# Nanobody swaps against a HicB family protein

Target, a HicB family protein from Desulfovibrionaceae: MDNATCYAVYKGYCLVCSAEEDGTLHGRIDGIRDIVTFHAATPEALQIAFEEAVEDYLAVCQESCLPPDVPA

Starting nanobody, numbered sequentially rather than by an antibody scheme: QVQLQESGGGLVQAGGSLRLSCAASGRTISDYDMGWYRQAPGKEREFVATILRFGDTYYADSVKGRFTISRDNAKNTVYLQMNSLKPEDTAVYYCAALDSRHFIFRLDGSANFDYWGQGTQVTVSS

This is the structural model for those sequences.
Amino acid sequence: MDNATCYAVYKGYCLVCSAEEDGTLHGRIDGIRDIVTFHAATPEALQIAFEEAVEDYLAVCQESCLPPDVPA
Amino acid sequence: QVQLQESGGGLVQAGGSLRLSCAASGRTISDYDMGWYRQAPGKEREFVATILRFGDTYYADSVKGRFTISRDNAKNTVYLQMNSLKPEDTAVYYCAALDSRHFIFRLDGSANFDYWGQGTQVTVSS
């Protein structure tokens, strides 16, 4: 798995994040056309939010019987 | 729990403009990701636009450049400015809001929005 552009990887999906002025961490899954975003107050909570978002994304894709986007 | 009420729909000629409003009550929208969807008769509900808590906006390709989503936190209201309207924009437009855990939106129109308004009809005549 290539992590060169990723903050973290979970099940093949790449986390990209930034901090807002109020200290809130904003995360998104990078490299896909669907939109998956989340936020958290700490890096530890952001990792949890990231993993939960990936699990929910995969569940939504499975329910619709459409394949999930896969990063290039 | 947030309640959402859309307004501003109506009949307009092709090429015209409308501004939809989505008034929220119960909670402030400043902490929510907000969106607009639409559904034409006999079609699936389709994504139009979203504005995230931190100000990021995303648009469906079919409306990009013509529609603008915005929010006014003081009025607890989200807007959809629709310009250069086409007959294919005819639909019931729904406002949606997401509780602040995480936002998932698939371009096929699937989304995890928690709260939905009742909808407002937009009809664009040729």

Every structure and binding outcome here is a prediction, with no experimental measurement behind it.

## CDR3 and CDR2 along the target strand

Suppose the nanobody carries Ser100→Ala/Arg106→Glu in CDR3. Does it become a poorer binder? Yes, it is predicted to be poorer. Ser100 hydrogen-bonds through its backbone to target His39. Arg106 forms a salt bridge with target Asp34, rests against target Tyr57 and Cys61, and hydrogen-bonds to the backbone of target Leu66 and Pro67. The variant cannot be placed reliably. Repulsion between glutamate and target Asp34 is a plausible cause, though neither swap is tested alone. The starting design remains the parent, the best so far, on which the next trial builds.

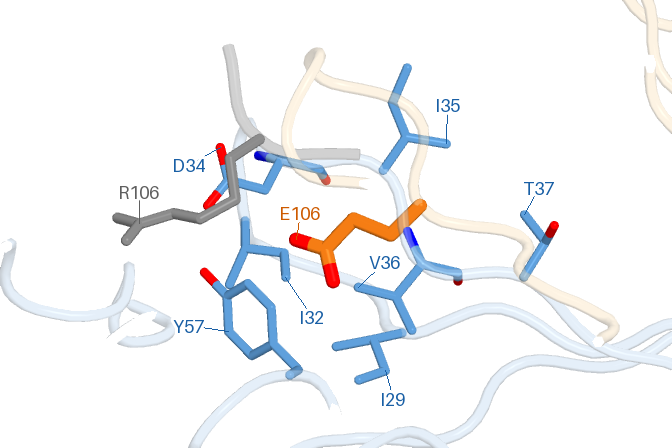
Arg106→Glu, laid onto the parent's pose, with the old side chain gray, the new one orange and target residues, including Asp34 and Tyr57, blue. In every panel, a dashed line is a polar contact in that particular model; the text goes by what most predictions agree on, which may be fewer bonds.

Does Ile104→Tyr/Phe105→Leu improve binding? Yes, a large improvement is predicted, and this variant becomes the parent. Ile104 lies against target Val36, Asp56 and Tyr57, whereas tyrosine only grazes target Ile35, Val36 and Asp56. Leu105, like phenylalanine, leans on target Ile35 and pairs with its backbone. Elsewhere, binder Arg101 gains a backbone hydrogen bond with target His39, while Arg106 lets go of target Tyr57 and Pro67. These contacts do not reveal which swap matters.

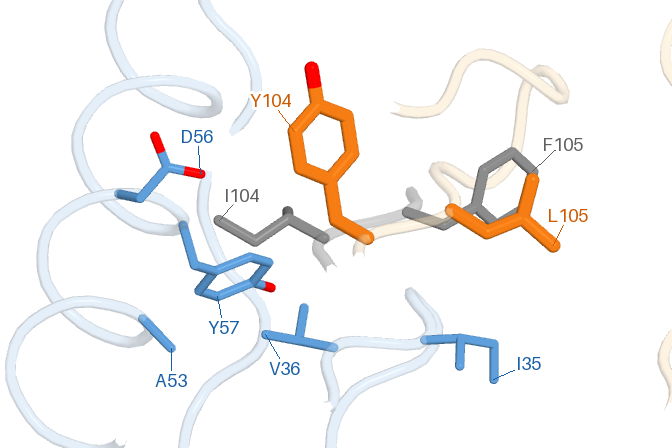
Ile104→Tyr/Phe105→Leu beside target Ile35, Val36, Asp56 and Tyr57.

Is Leu105→Phe/Asp108→Gly positive, negative or null for affinity? Strongly negative, by prediction. Leu105 sits against target Ile35, while Asp108 has no lasting target contact in the parent. The variant yields no trustworthy pose. The returning phenylalanine is the natural suspect, although glycine could also loosen the loop.

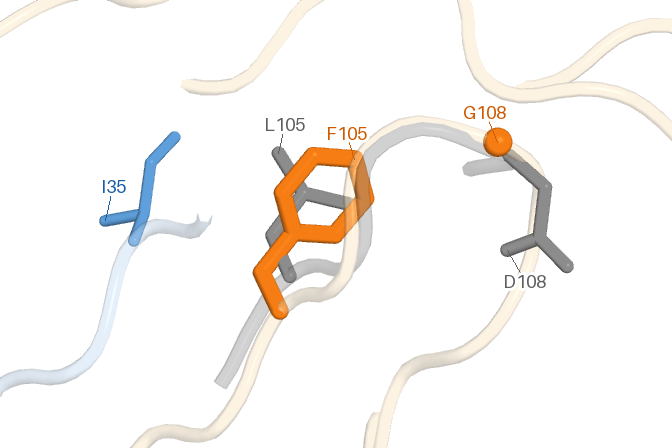
Leu105→Phe/Asp108→Gly with target Ile35.

Does Tyr58→Met/Arg106→Val make the nanobody a weaker binder? Yes, far weaker as modelled. In CDR2, methionine keeps tyrosine's contact with target Ile35. In CDR3, valine touches target Asp34 and Tyr57, but arginine's salt bridge to that aspartate and its contact with target Val60 are gone. The missing charge pair may explain the drop, though Met58 could contribute.

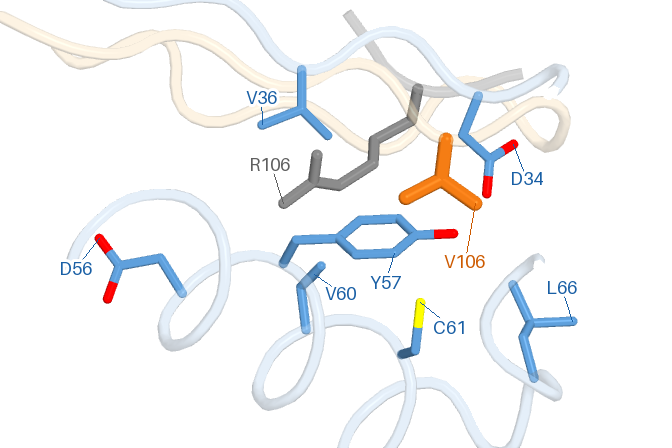
Arg106→Val among target Asp34, Tyr57 and Val60.

Does His102→Ile/Phe103→Leu help or hurt? It hurts predicted binding badly. His102 brushes target Thr37, Phe38, Ala53 and Asp56, and isoleucine settles more firmly against target Phe38 and Ala53. Position 103 keeps its backbone bond with target Thr37, and Arg101 gains contact with target Ala49. The contacts leave this loss unexplained: more packing need not mean a better design.

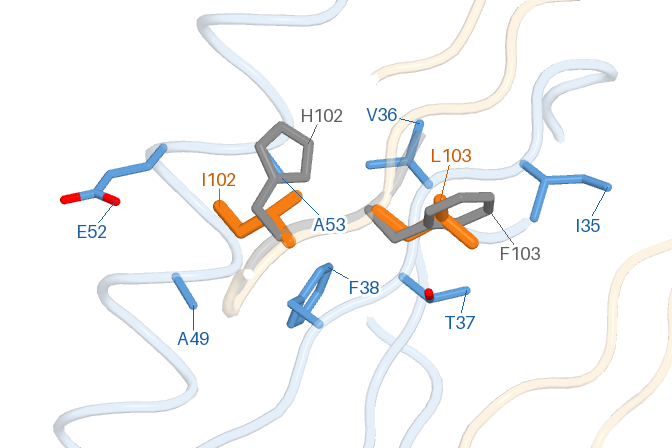
His102→Ile/Phe103→Leu near target Thr37, Phe38, Ala49 and Ala53.

Suppose Phe103→Tyr/Leu105→Phe is present. Is the binder poorer? Yes, it is computed to be much poorer. In the parent, these positions pair backbone to backbone with target Thr37 and Ile35, but the variant has no dependable placement. Both trials that restore Phe105 fare badly, which suggests a preference for leucine, though each includes a second swap.

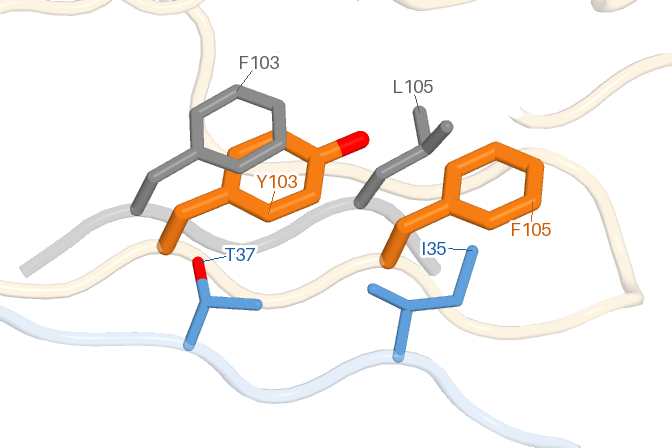
Phe103→Tyr/Leu105→Phe alongside target Ile35 and Thr37.

Is Leu105→Arg an improvement? No, it is a large predicted regression. Leucine offers target Ile35 a compact hydrophobic partner, and with arginine the complex is too uncertain to read. A long, charged side chain probably suits this nonpolar spot poorly.

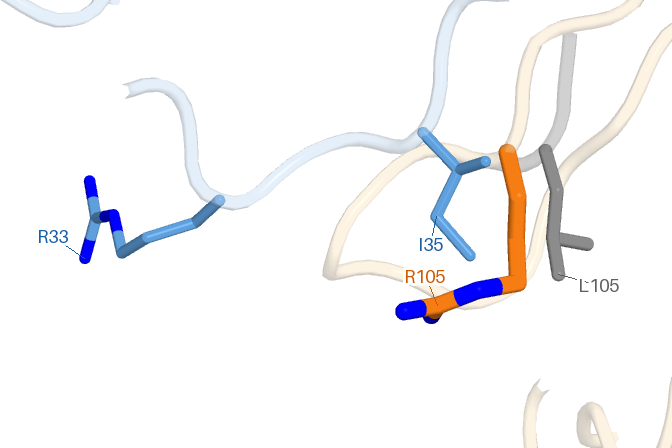
Leu105→Arg near target Arg33 and Ile35.

How does Tyr58→Phe/Tyr104→Pro rate for affinity: positive, negative or null? Negative, and the predicted loss is large. The parent's Tyr58 rests on target Ile35, and Tyr104 skims the target between two binder residues that pair with its strand. No reliable pose emerges for the variant. Proline may distort that pairing, but its effect cannot be separated from losing the hydroxyl at 58.

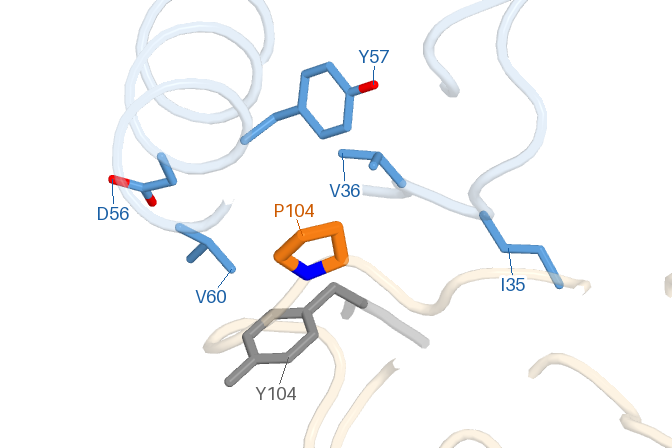
Tyr104→Pro with target Ile35, Val36 and Asp56.

Does Tyr104→Thr/Leu105→Arg weaken the binder? Yes, it is expected to bind far more weakly. The parent's contacts around target Ile35 cannot be followed into this variant, whose placement is uncertain. Arg105 alone already causes a large drop, so the trial shows only that threonine does not rescue it.

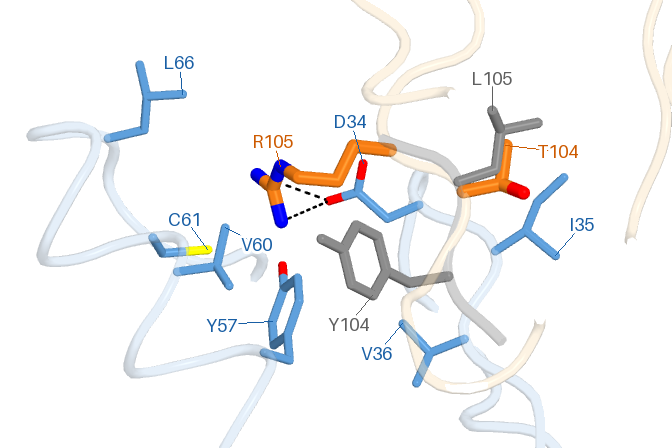
Tyr104→Thr/Leu105→Arg near target Asp34, Ile35, Val36 and Tyr57.

## CDR3 beside target His39 and the helix

Does Arg101→Leu help or hurt? Neither, according to the prediction, so the parent keeps arginine. Both residues lie against target His39 and share a backbone hydrogen bond with it. That bond needs no particular side-chain charge, which may explain the tolerance.

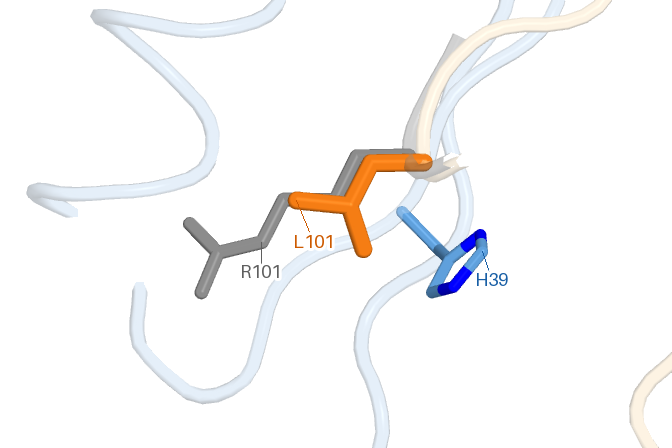
Arg101→Leu next to target His39.

Suppose the parent takes Tyr104→Ile/Ala111→Gly. Does it become a poorer binder? No, it is predicted to be about as good, and neither swap is kept. Isoleucine replaces tyrosine's light touches with packing against target Val36, Asp56 and Tyr57, while position 111 has no steady contact either way. Arg101 loses its backbone bond with target His39, and Arg106 trades target Val60 for hydrogen bonds to target Ser64 and Pro67. Unless Gly111 masks a cost, Tyr104 is dispensable, pointing to Leu105 as the main source of the earlier gain.

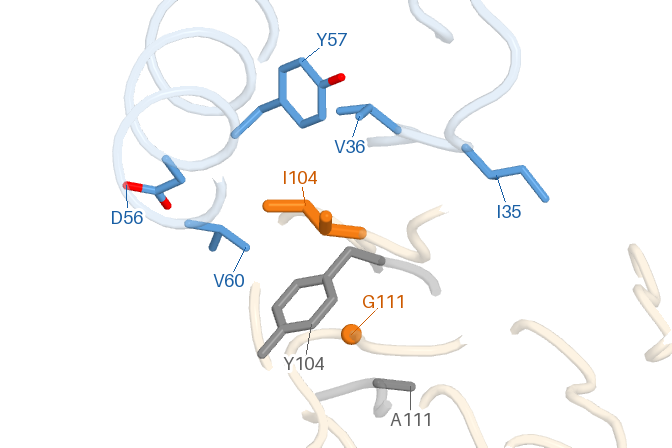
Tyr104→Ile/Ala111→Gly, with target Val36, Asp56, Tyr57 and Val60.

## CDR3 at target Arg33 and Asp34

Does Leu107→Glu improve binding? No, computed binding is about the same, and the parent stands. Glutamate preserves leucine's contact with target Arg33 and its backbone hydrogen bond to target Asp34, and adds a salt bridge with that arginine. The cost of drawing two charges away from water may cancel their attraction.

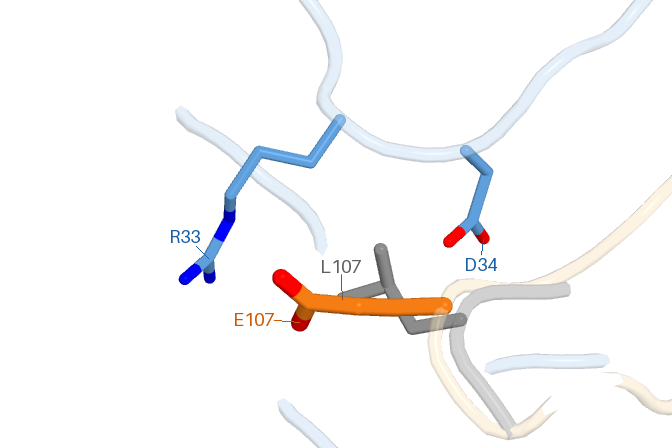
Leu107→Glu beside target Arg33 and Asp34.

Is Arg106→Asp positive, negative or null for affinity? Negative, the prediction says. Arginine forms a salt bridge with target Asp34 and reaches target Val60. Aspartate only grazes target Asp34, and binder Leu107 loses its backbone bond to that residue. Shorter reach and like-charge repulsion probably both count.

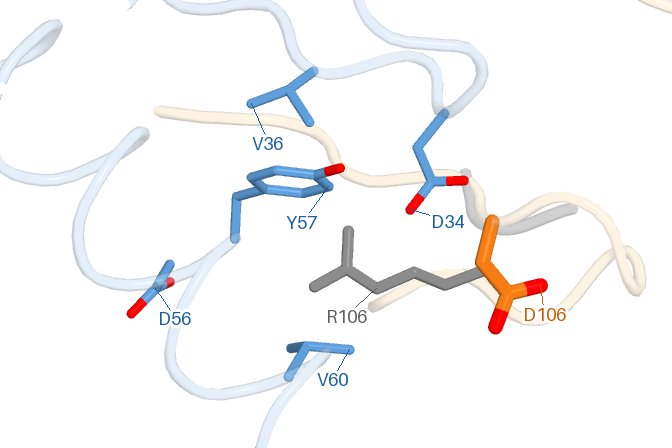
Arg106→Asp near target Asp34, Asp56 and Val60.

Does Arg106→Thr make a weaker binder? Yes, weaker as modelled. Threonine touches target Asp34 but supplies neither the salt bridge nor the contact with target Val60. Since a neutral residue also loses ground, arginine's own charge and length appear to matter, beyond simply avoiding repulsion.

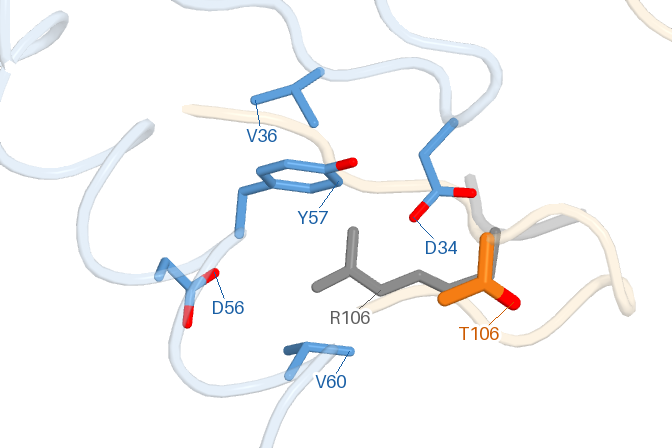
Arg106→Thr with target Asp34, Tyr57 and Val60.

Does Leu107→Pro help or hurt? It helps predicted binding, and this variant becomes the parent. Leucine's backbone hydrogen bond to target Asp34 disappears, but proline nestles against target Arg33, Asp34 and Leu66. Neighbouring Arg106 gains a hydrogen bond to target Ser64 and contact with target Leu66. Proline's ring restricts the backbone and may hold CDR3 in a shape that fits both target loops.

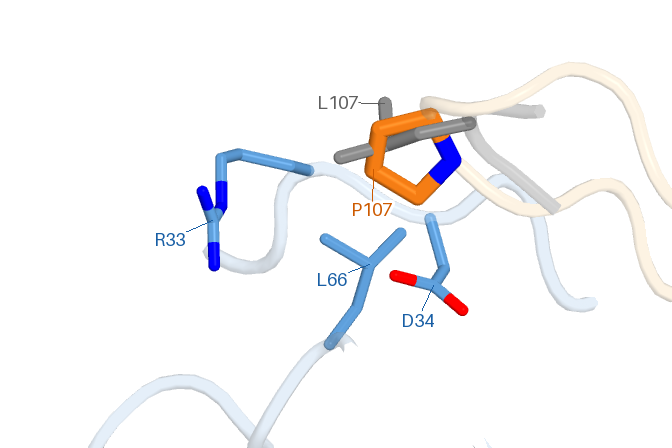
Leu107→Pro among target Arg33, Asp34 and Leu66.

## CDR3 opposite target Thr37

Suppose Phe103→Trp is added. Is the binder poorer? Yes, it is predicted to be poorer. The backbone bond with target Thr37 persists, tryptophan adds contact with target Ile35, and binder Tyr104 gains packing against target Val36. The larger ring may fit awkwardly, but the contacts do not account for the decline.

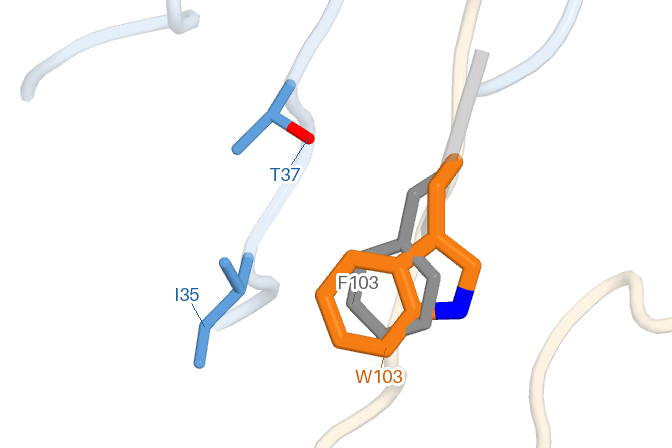
Phe103→Trp beside target Ile35 and Thr37.

Does Phe103→Ser represent an improvement? No, a large regression is predicted. Serine keeps the backbone bond with target Thr37, but its neighbours change partners. Tyr104 hydrogen-bonds to target Asp34 and presses against it and target Val36, while Arg106 loses its salt bridge and its contacts with target Val60 and Cys61. With both larger and smaller replacements faring worse, phenylalanine may be the size that best supports the loop's shape.

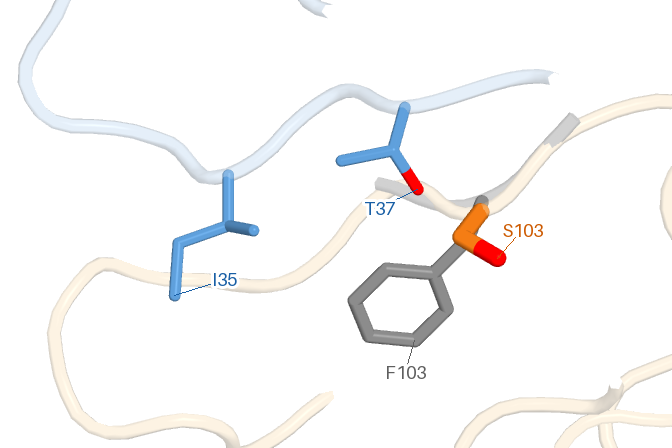
Phe103→Ser beside target Ile35 and Thr37.

## The whole interface

The best design of the series carries Ile104→Tyr/Phe105→Leu/Leu107→Pro. It is predicted to bind far better than the start, and its interface is modelled with moderate confidence.

Its sequence: QVQLQESGGGLVQAGGSLRLSCAASGRTISDYDMGWYRQAPGKEREFVATILRFGDTYYADSVKGRFTISRDNAKNTVYLQMNSLKPEDTAVYYCAALDSRHFYLRPDGSANFDYWGQGTQVTVSS

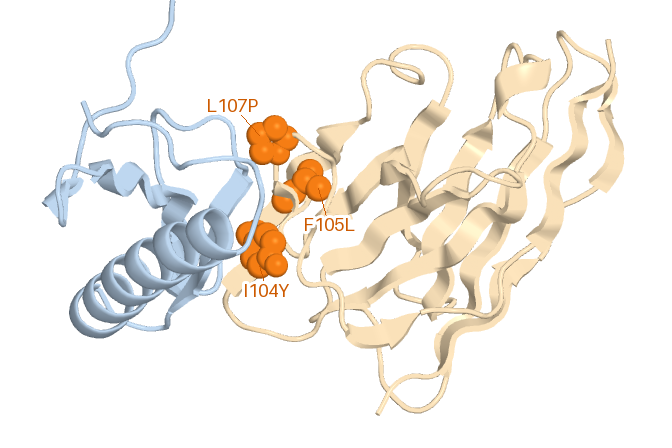
The final complex, with the target pale blue, the binder pale orange and side chains that differ from the start as orange spheres.

The predictions favor a CDR3 that pairs with the target's strand, with the backbones of binder residues 101, 103 and 105 meeting target His39, Thr37 and Ile35. CDR2 adds support: Arg53 and Phe54 contact target His39, and Tyr58 rests on target Ile35.

Among side chains, they favor phenylalanine at 103, a compact hydrophobic leucine at 105, a long, positive arginine at 106 for target Asp34, and proline at 107 against the target's loops. Positions 101 and 104 appear more forgiving, accepting leucine and isoleucine respectively.

They disfavor arginine and probably phenylalanine at 105, short or acidic residues at 106, and serine or tryptophan at 103. Proline at 104 and swaps at 58 or 102 also warrant caution, though that evidence comes only from paired swaps.